Q: What is the target, and where is its site?

A: It is a pyridoxamine 5'-phosphate oxidase family protein from Haloferacales. The site spans several strands and neighbouring loops.

Q: The target sequence, possibly a single domain, is MDSQQSVSLSEDELEMFLGTGGTGTLAFGTDRSEPPYAIPVSYGFDSETRQFFFRLAHAPRSDELPSKPTQNPVTFVTFSETPTGWHSAIASGTLTGISEPAVDDVAAEALRRIHIPLVDIYDHPTKEVEFAFFRLDPETLSGRKEAHVDD

The starting design, a 68-residue minibinder with three helices, is SRLENFLKGFSREEKRAILVIQEQVRKVLRRYRDYYREAGDEERLRAVEKWLAKTEQQIEALKAALAQ

Co-folded model of the target and the binder:
Amino acid sequence: MDSQQSVSLSEDELEMFLGTGGTGTLAFGTDRSEPPYAIPVSYGFDSETRQFFFRLAHAPRSDELPSKPTQNPVTFVTFSETPTGWHSAIASGTLTGISEPAVDDVAAEALRRIHIPLVDIYDHPTKEVEFAFFRLDPETLSGRKEAHVDD
Amino acid sequence: SRLENFLKGFSREEKRAILVIQEQVRKVLRRYRDYYREAGDEERLRAVEKWLAKTEQQIEALKAALAQ
Repeated sequence: MDSQQSVSLSEDELEMFLGTGGTGTLAFGTDRSEPPYAIPVSYGFDSETRQFFFRLAHAPRSDELPSKPTQNPVTFVTFSETPTGWHSAIASGTLTGISEPAVDDVAAEALRRIHIPLVDIYDHPTKEVEFAFFRLDPETLSGRKEAHVDD
Repeated sequence: SRLENFLKGFSREEKRAILVIQEQVRKVLRRYRDYYREAGDEERLRAVEKWLAKTEQQIEALKAALAQ
């Protein structure tokens, strides 16, 4: 253990922290090194499959979503203060599009739990907006929590 | 702060990468705030302001953790 300020979350602690969803940041890698394109997102999470789900505004009504969101690796990051201290989770992988979320029980349930979809932040109340749905099956997923050190 | 101390446990490379990401998200959230404020959408404005405040806290803590 190299750090006194944070420690790794166990798998159970990570699942408890992520819950069924929340908010965070989704960053898309680019062929250009920096800066990566990053957006605030609401996410759904399924603890049995350990997959993340996103409902994002459909281009071209929004300049926030890359034209080809499944072609570059992504990083998802979330931080929150909990009753037991600060927690974080970081996931990396590639997004997969979901063309028929209504027939995918895991995706449908996870997407139903999204509290603040990105499109609601952008959209006018009177306009219909098309959504694109994505799954992240992370290649890496880890979390950290505040270490209890009395300094 | 406790958040600053928590972030010191991340590598310098991780902190720099996350800082760049959060600064871009701050720009997006500021635009959403302005949009919902002008539209008079109080519910979404409140949600965005809360999110923006958390993001700014994270940016300041990351900068402080990197200054060491």

What are the answers based on?

A: Every structure and binding outcome here is computed, not measured.

Q: Does R2Q/R31E make the starting design a weaker binder?

A: Yes, it is predicted to be weaker. Arg2 in helix 1 and Arg31 in helix 2 form salt bridges with the target's Glu146 and Glu64. Gln2 still packs against the target, and Glu31 only grazes its Arg61. Both bridges go, and either loss could matter.

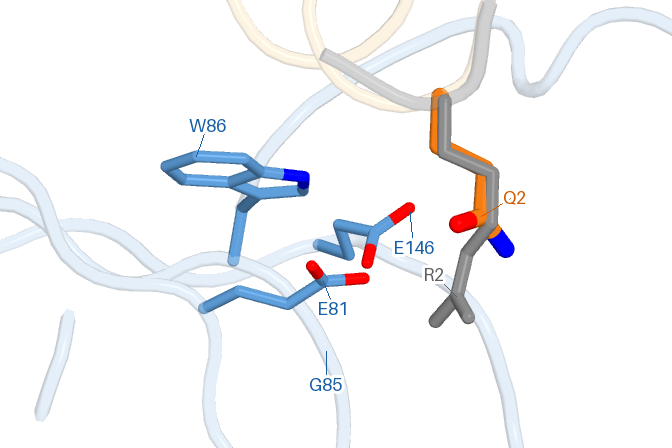
R2Q near Glu81, Trp86 and Glu146, with the old side chain gray, the new one orange and target residues blue. Here and below, any dashes link polar atoms that lie close in one sampled model; the discussion ignores those that don't recur across predictions.

Q: Is binding worse or better with F10D?

A: Much worse, by prediction. Phe10, in the loop after helix 1, lies against the target's Phe79 and Arg144. Aspartate hardly reaches Arg144, and the binder's Gly9 loses its backbone hydrogen bond to that residue. A small charged group seems a poor substitute for the ring.

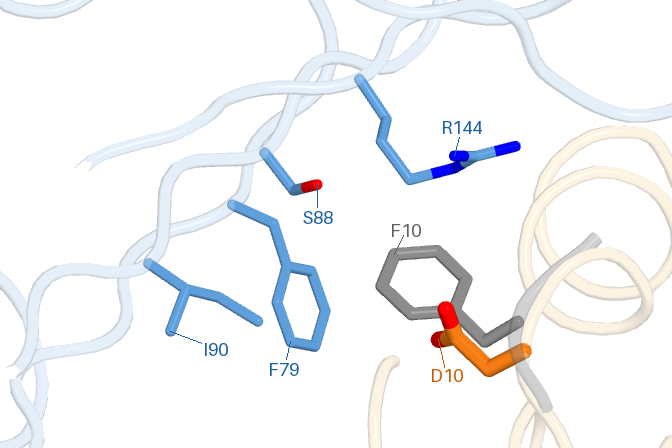
F10D with the target's Phe79 and Arg144.

Q: Is binding impaired by L3Q/Q24I?

A: Yes, severely, in the prediction. Leu3 in helix 1 rests on the target's Trp86, while Gln24 in helix 2 skims its Pro35, Pro36 and Ala38. The variant cannot be placed reliably, so its contacts offer no explanation.

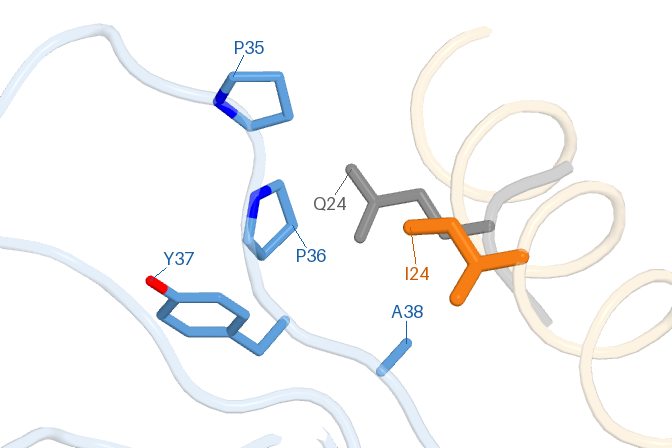
Q24I with target residues Pro35 through Ala38.

Q: Would the G9I variant bind more weakly than the current lead, or more strongly?

A: Far more weakly, most likely, and its modelled position is uncertain. Gly9 ends helix 1 and hydrogen-bonds through its backbone to the target's Arg144. A branched side chain may crowd that approach or strain the turn.

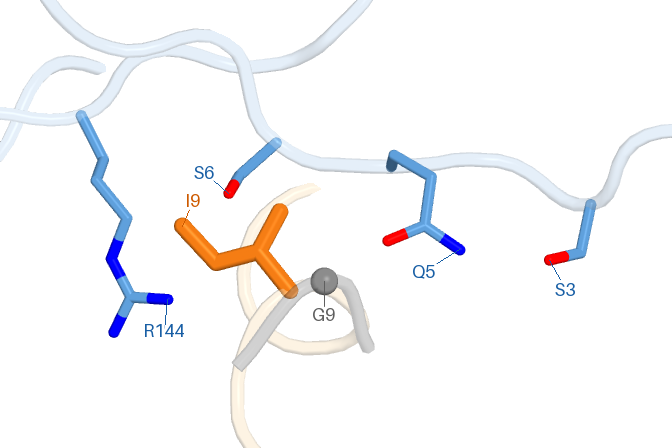
G9I with the target's Gln5, Ser6 and Arg144.

Q: Does Q58V improve complementarity at the interface?

A: Yes, predicted binding improves, and this becomes the current lead. Gln58 in helix 3 packs against the target's Phe79, which valine only brushes. The gain may be indirect: the binder's Ile21 now meets target Ala38, and its Lys54 hydrogen-bonds to the Phe79 backbone, though some other contacts disappear.

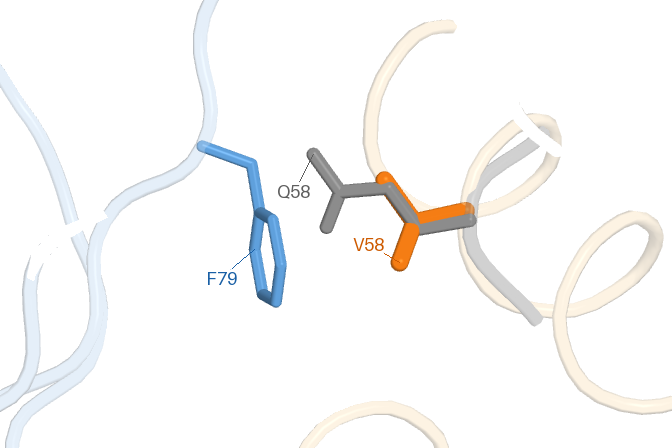
Q58V with the target's Phe79.

Q: Does L29Y/V58A weaken binding relative to this new lead?

A: Yes, the prediction is weaker. In helix 2, Tyr29 keeps leucine's contact with the target's Pro40 and adds Ile121, while Ala58 sits against Phe79. However, the binder's Gln22 loses its hydrogen bond to target Thr25, and Gln24 loses its bonds to the target backbone. The larger ring may shift the helix, but neither mutation is isolated.

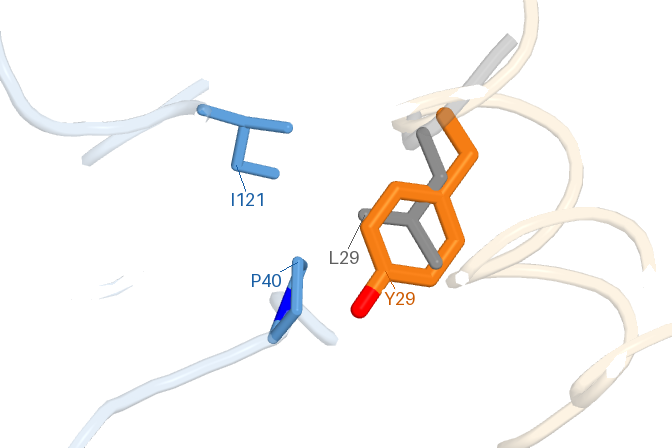
L29Y with the target's Pro40 and Ile121.

Q: Is binding worse or better with Q24N?

A: It is expected to be worse. In the lead, Gln24 hydrogen-bonds to the target backbone at Pro36 and Ala38. Asparagine keeps only the Pro36 bond, presumably because it is one carbon shorter.

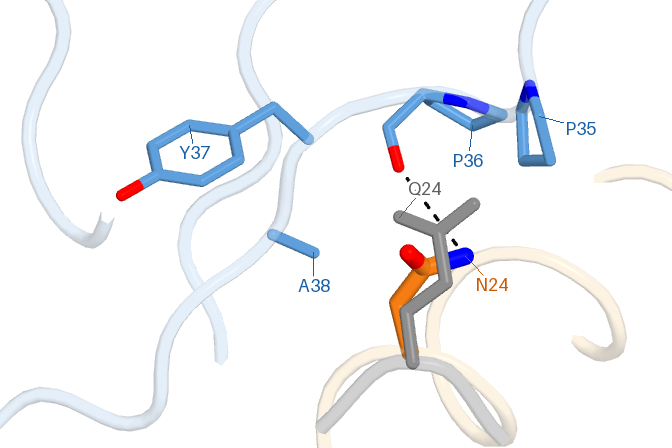
Q24N with target residues Pro35 through Ala38.

Q: Is binding impaired by Y35R?

A: No, predicted binding is preserved. Tyr35 in helix 2 scarcely meets the target's Pro125, and arginine lies against Asp123 instead. This position seems peripheral, and the lead stays.

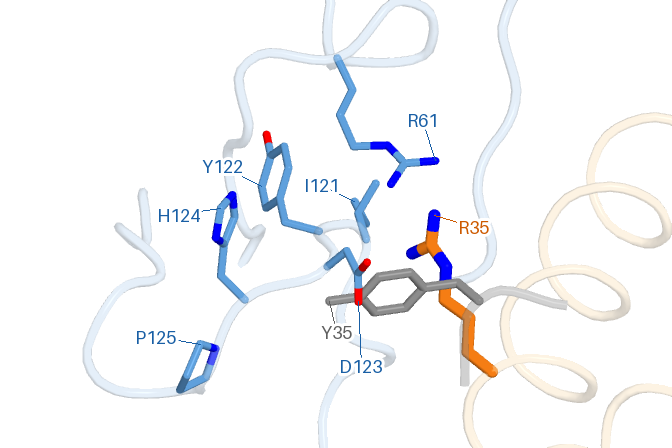
Y35R with the target's Asp123 and Pro125.

Q: Would F10L bind more weakly than the lead, or more strongly?

A: More weakly, the model suggests. Phe10 packs against the target's Arg144, whereas leucine finds no lasting contact, and Gly9 again loses its hydrogen bond. Being hydrophobic seems insufficient here; a flat ring may suit arginine's charged end better.

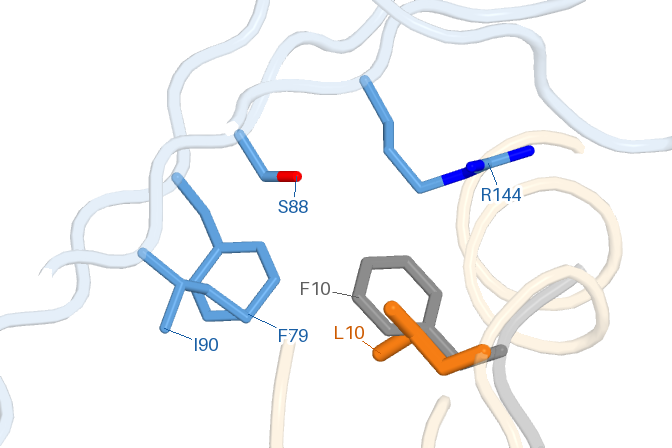
F10L with the target's Phe79 and Arg144.

Q: Does L3V/F10I improve the fit?

A: No, predicted binding worsens sharply. Smaller, branched side chains replace those resting on the target's Trp86 and Arg144. No dependable arrangement of the complex emerges, so the cause is unresolved.

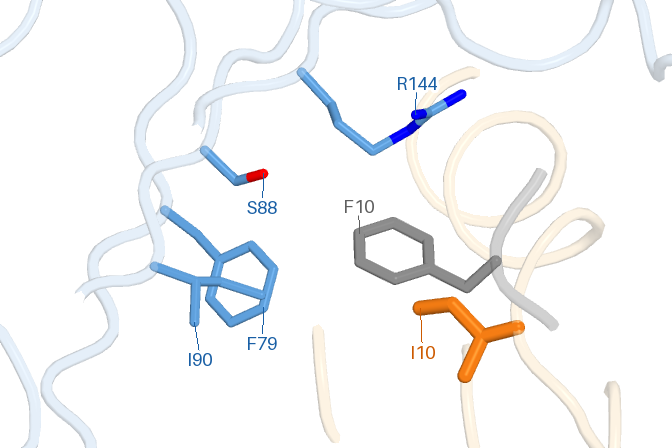
F10I with the target's Phe79 and Arg144.

Q: Does L3F/V28M make this a weaker binder?

A: Yes, much weaker in the model. Phe3 keeps the target's Trp86 and adds Phe79. In helix 2, Met28 keeps valine's contact with target Pro40 but trades Glu64 for Ile39. These contacts do not explain the drop, though either larger residue might crowd the interface.

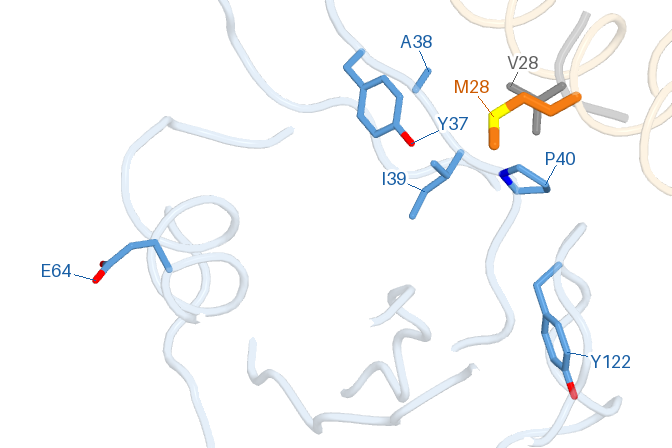
V28M with the target's Ile39, Pro40 and Glu64.

Q: Is binding worse or better with F6Y?

A: Worse, as computed. Phe6 in helix 1 nestles among target residues including Phe79, Trp86, Ser88 and Arg144. Tyrosine keeps most of that packing and adds hydrogen bonds to Ser88 and the Arg144 backbone. Those bonds may not repay the cost of burying a hydroxyl.

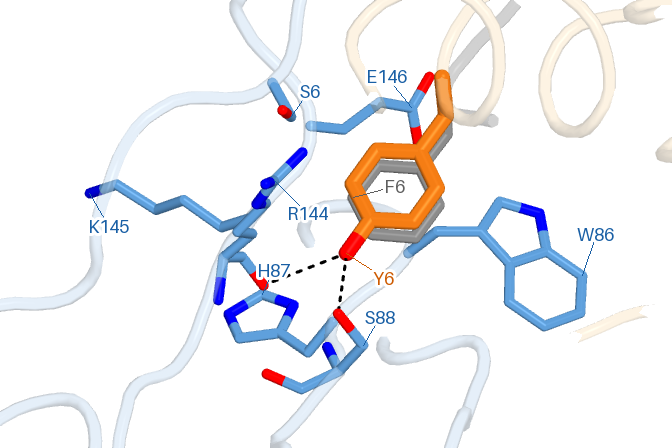
F6Y with the target's Trp86, Ser88 and Arg144.

Q: Is binding impaired by Y32K?

A: No, it is predicted to hold about level, so the lead stays. Tyr32 in helix 2 lies against the target's Glu64 and Ile121. Lysine keeps Ile121, bonds to its backbone, and forms salt bridges with Glu64 and Asp123, perhaps just offsetting the lost ring.

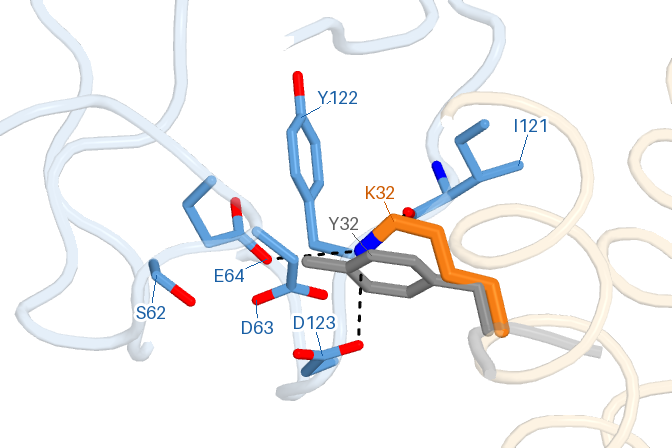
Y32K with the target's Glu64, Ile121 and Asp123.

Q: Would Y36E/Q57D bind more weakly or more strongly?

A: Probably neither; the predictions are roughly equal. Tyr36 in helix 2 grazes the target's Ile121, and Gln57 in helix 3 packs on its Trp86. Neither acidic replacement keeps a stable contact, suggesting that the originals contribute little. The mutations are not kept.

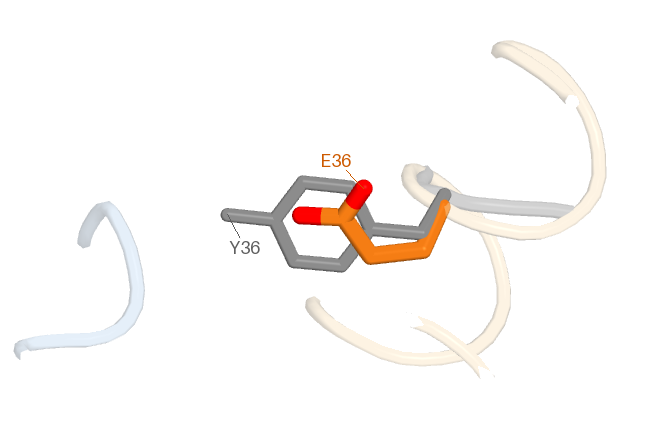
Y36E, with the old binder laid onto the new pose and no target residue close enough to draw.

Q: Does N5R improve complementarity?

A: No, expected binding is essentially unchanged, as is the lead. At this helix 1 position, asparagine and arginine both just brush the target's Gln5, so the added charge has no evident partner.

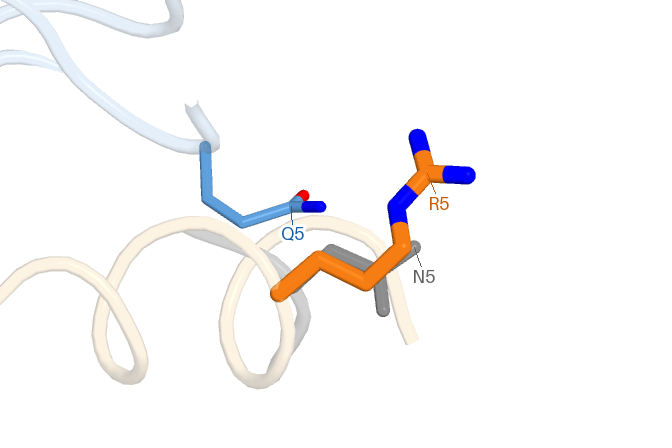
N5R with the target's Gln5.

Q: Does L7Y/Y32F weaken binding?

A: Yes, greatly, according to the prediction. Leu7 in helix 1 packs against the target's Phe79, but tyrosine hardly reaches it, and the binder's Phe6 loses it too. Phe32 drops target Glu64 and only skims Ile121. Both patches appear to loosen, so neither mutation can be singled out.

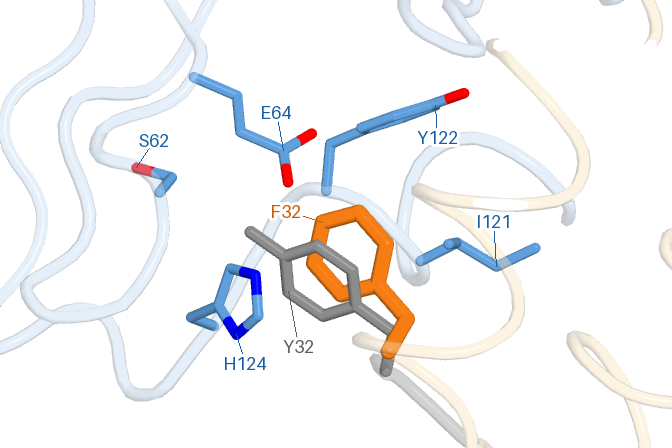
Y32F with the target's Glu64 and Ile121.

Q: Is binding worse or better with L3M?

A: The predicted result is far worse. Methionine packs on the target's Trp86 just as leucine does, so the contacts leave this unexplained. Leucine's shape may matter, and position 3 could also have contributed to the earlier double mutants' losses.

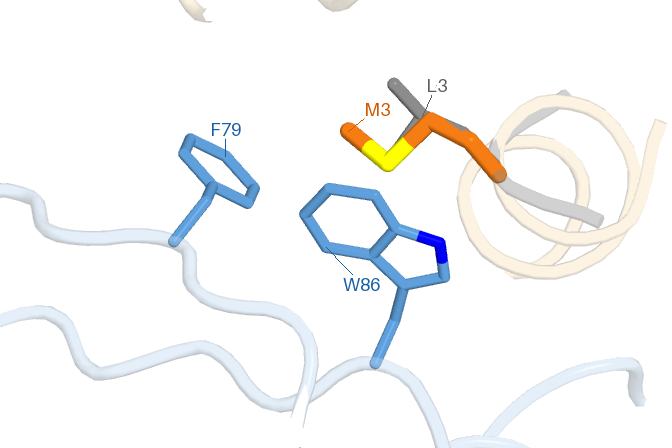
L3M with the target's Phe79 and Trp86.

Q: Is binding impaired by L3M/F10E?

A: Yes, predicted binding falls steeply. Met3 still meets the target's Trp86, and Glu10 replaces ring packing with a salt bridge to its Arg144, while the binder's Gly9 and Lys54 lose hydrogen bonds. L3M alone already causes a large drop, so all we learn is that the bridge does not rescue it.

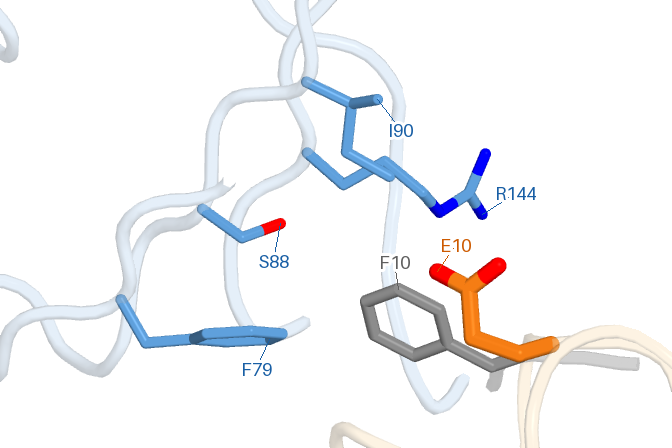
F10E with the target's Phe79 and Arg144.

Q: Would Y32R/K54L bind more weakly than the current lead, or more strongly?

A: More strongly, by prediction, and it takes the lead. Arg32 keeps the target's Ile121 and turns packing against Glu64 into a salt bridge. In helix 3, Leu54 gives up lysine's hydrogen bonds to target Phe79 and Ser80 and packs on Trp86. Charge meets charge and a nonpolar side chain meets a ring, but their separate contributions are unknown.

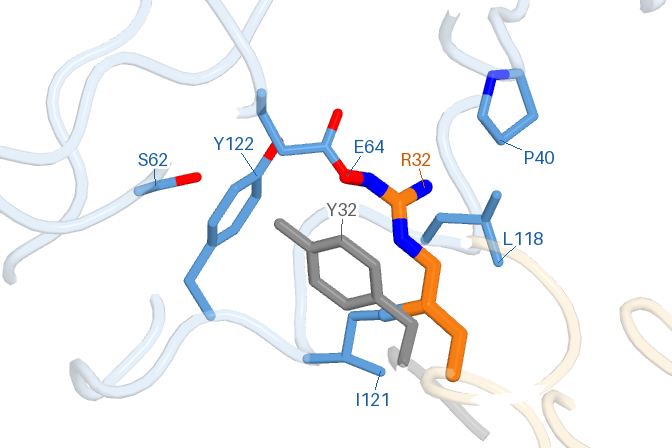
Y32R with the target's Glu64 and Ile121.

Q: Which design comes out best overall?

A: The one carrying Y32R/K54L/Q58V, which is predicted to bind better than the start and has a confidently modelled interface.

Its sequence is SRLENFLKGFSREEKRAILVIQEQVRKVLRRRRDYYREAGDEERLRAVEKWLALTEQVIEALKAALAQ

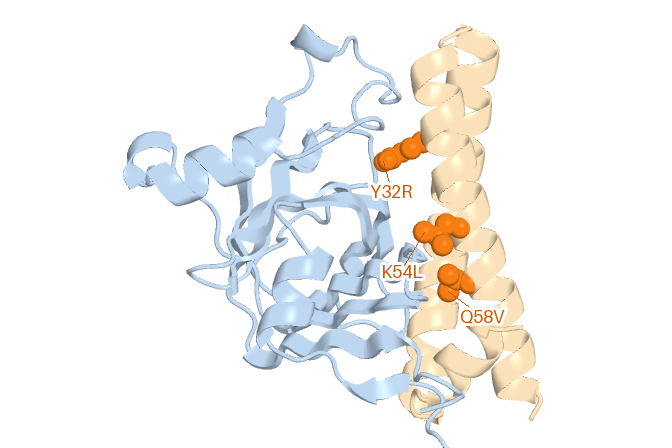
The final complex, with the target pale blue, the binder pale orange and side chains that differ from the start as orange spheres.

Q: What does this target want from a binder?

A: The predictions favor a closely fitted helix 1 and loop: Leu3 on the target's Trp86, Phe6 among its aromatic and neighbouring strand residues, and Gly9 and Phe10 against its Arg144.

Along helix 2, they favor Gln24, long enough to bond to the target backbone twice. The best design also keeps the aliphatic Ile21, Val25, Val28 and Leu29 over the target's Thr25, Ala38 and Pro40, though none is varied alone.

Toward the edges, they favor keeping Arg2 and Arg31, judged as a pair. They also favor Val58 near target Phe79, and the combination of Arg32 facing Glu64 with Leu54 on Trp86. Binder positions 5, 35, 36 and 57 look tolerant.

They argue against replacing Leu3, adding a hydroxyl at position 6, putting bulk at 9, removing the ring at 10 or shortening Gln24, even when a substitute keeps contacts or offers new bonds.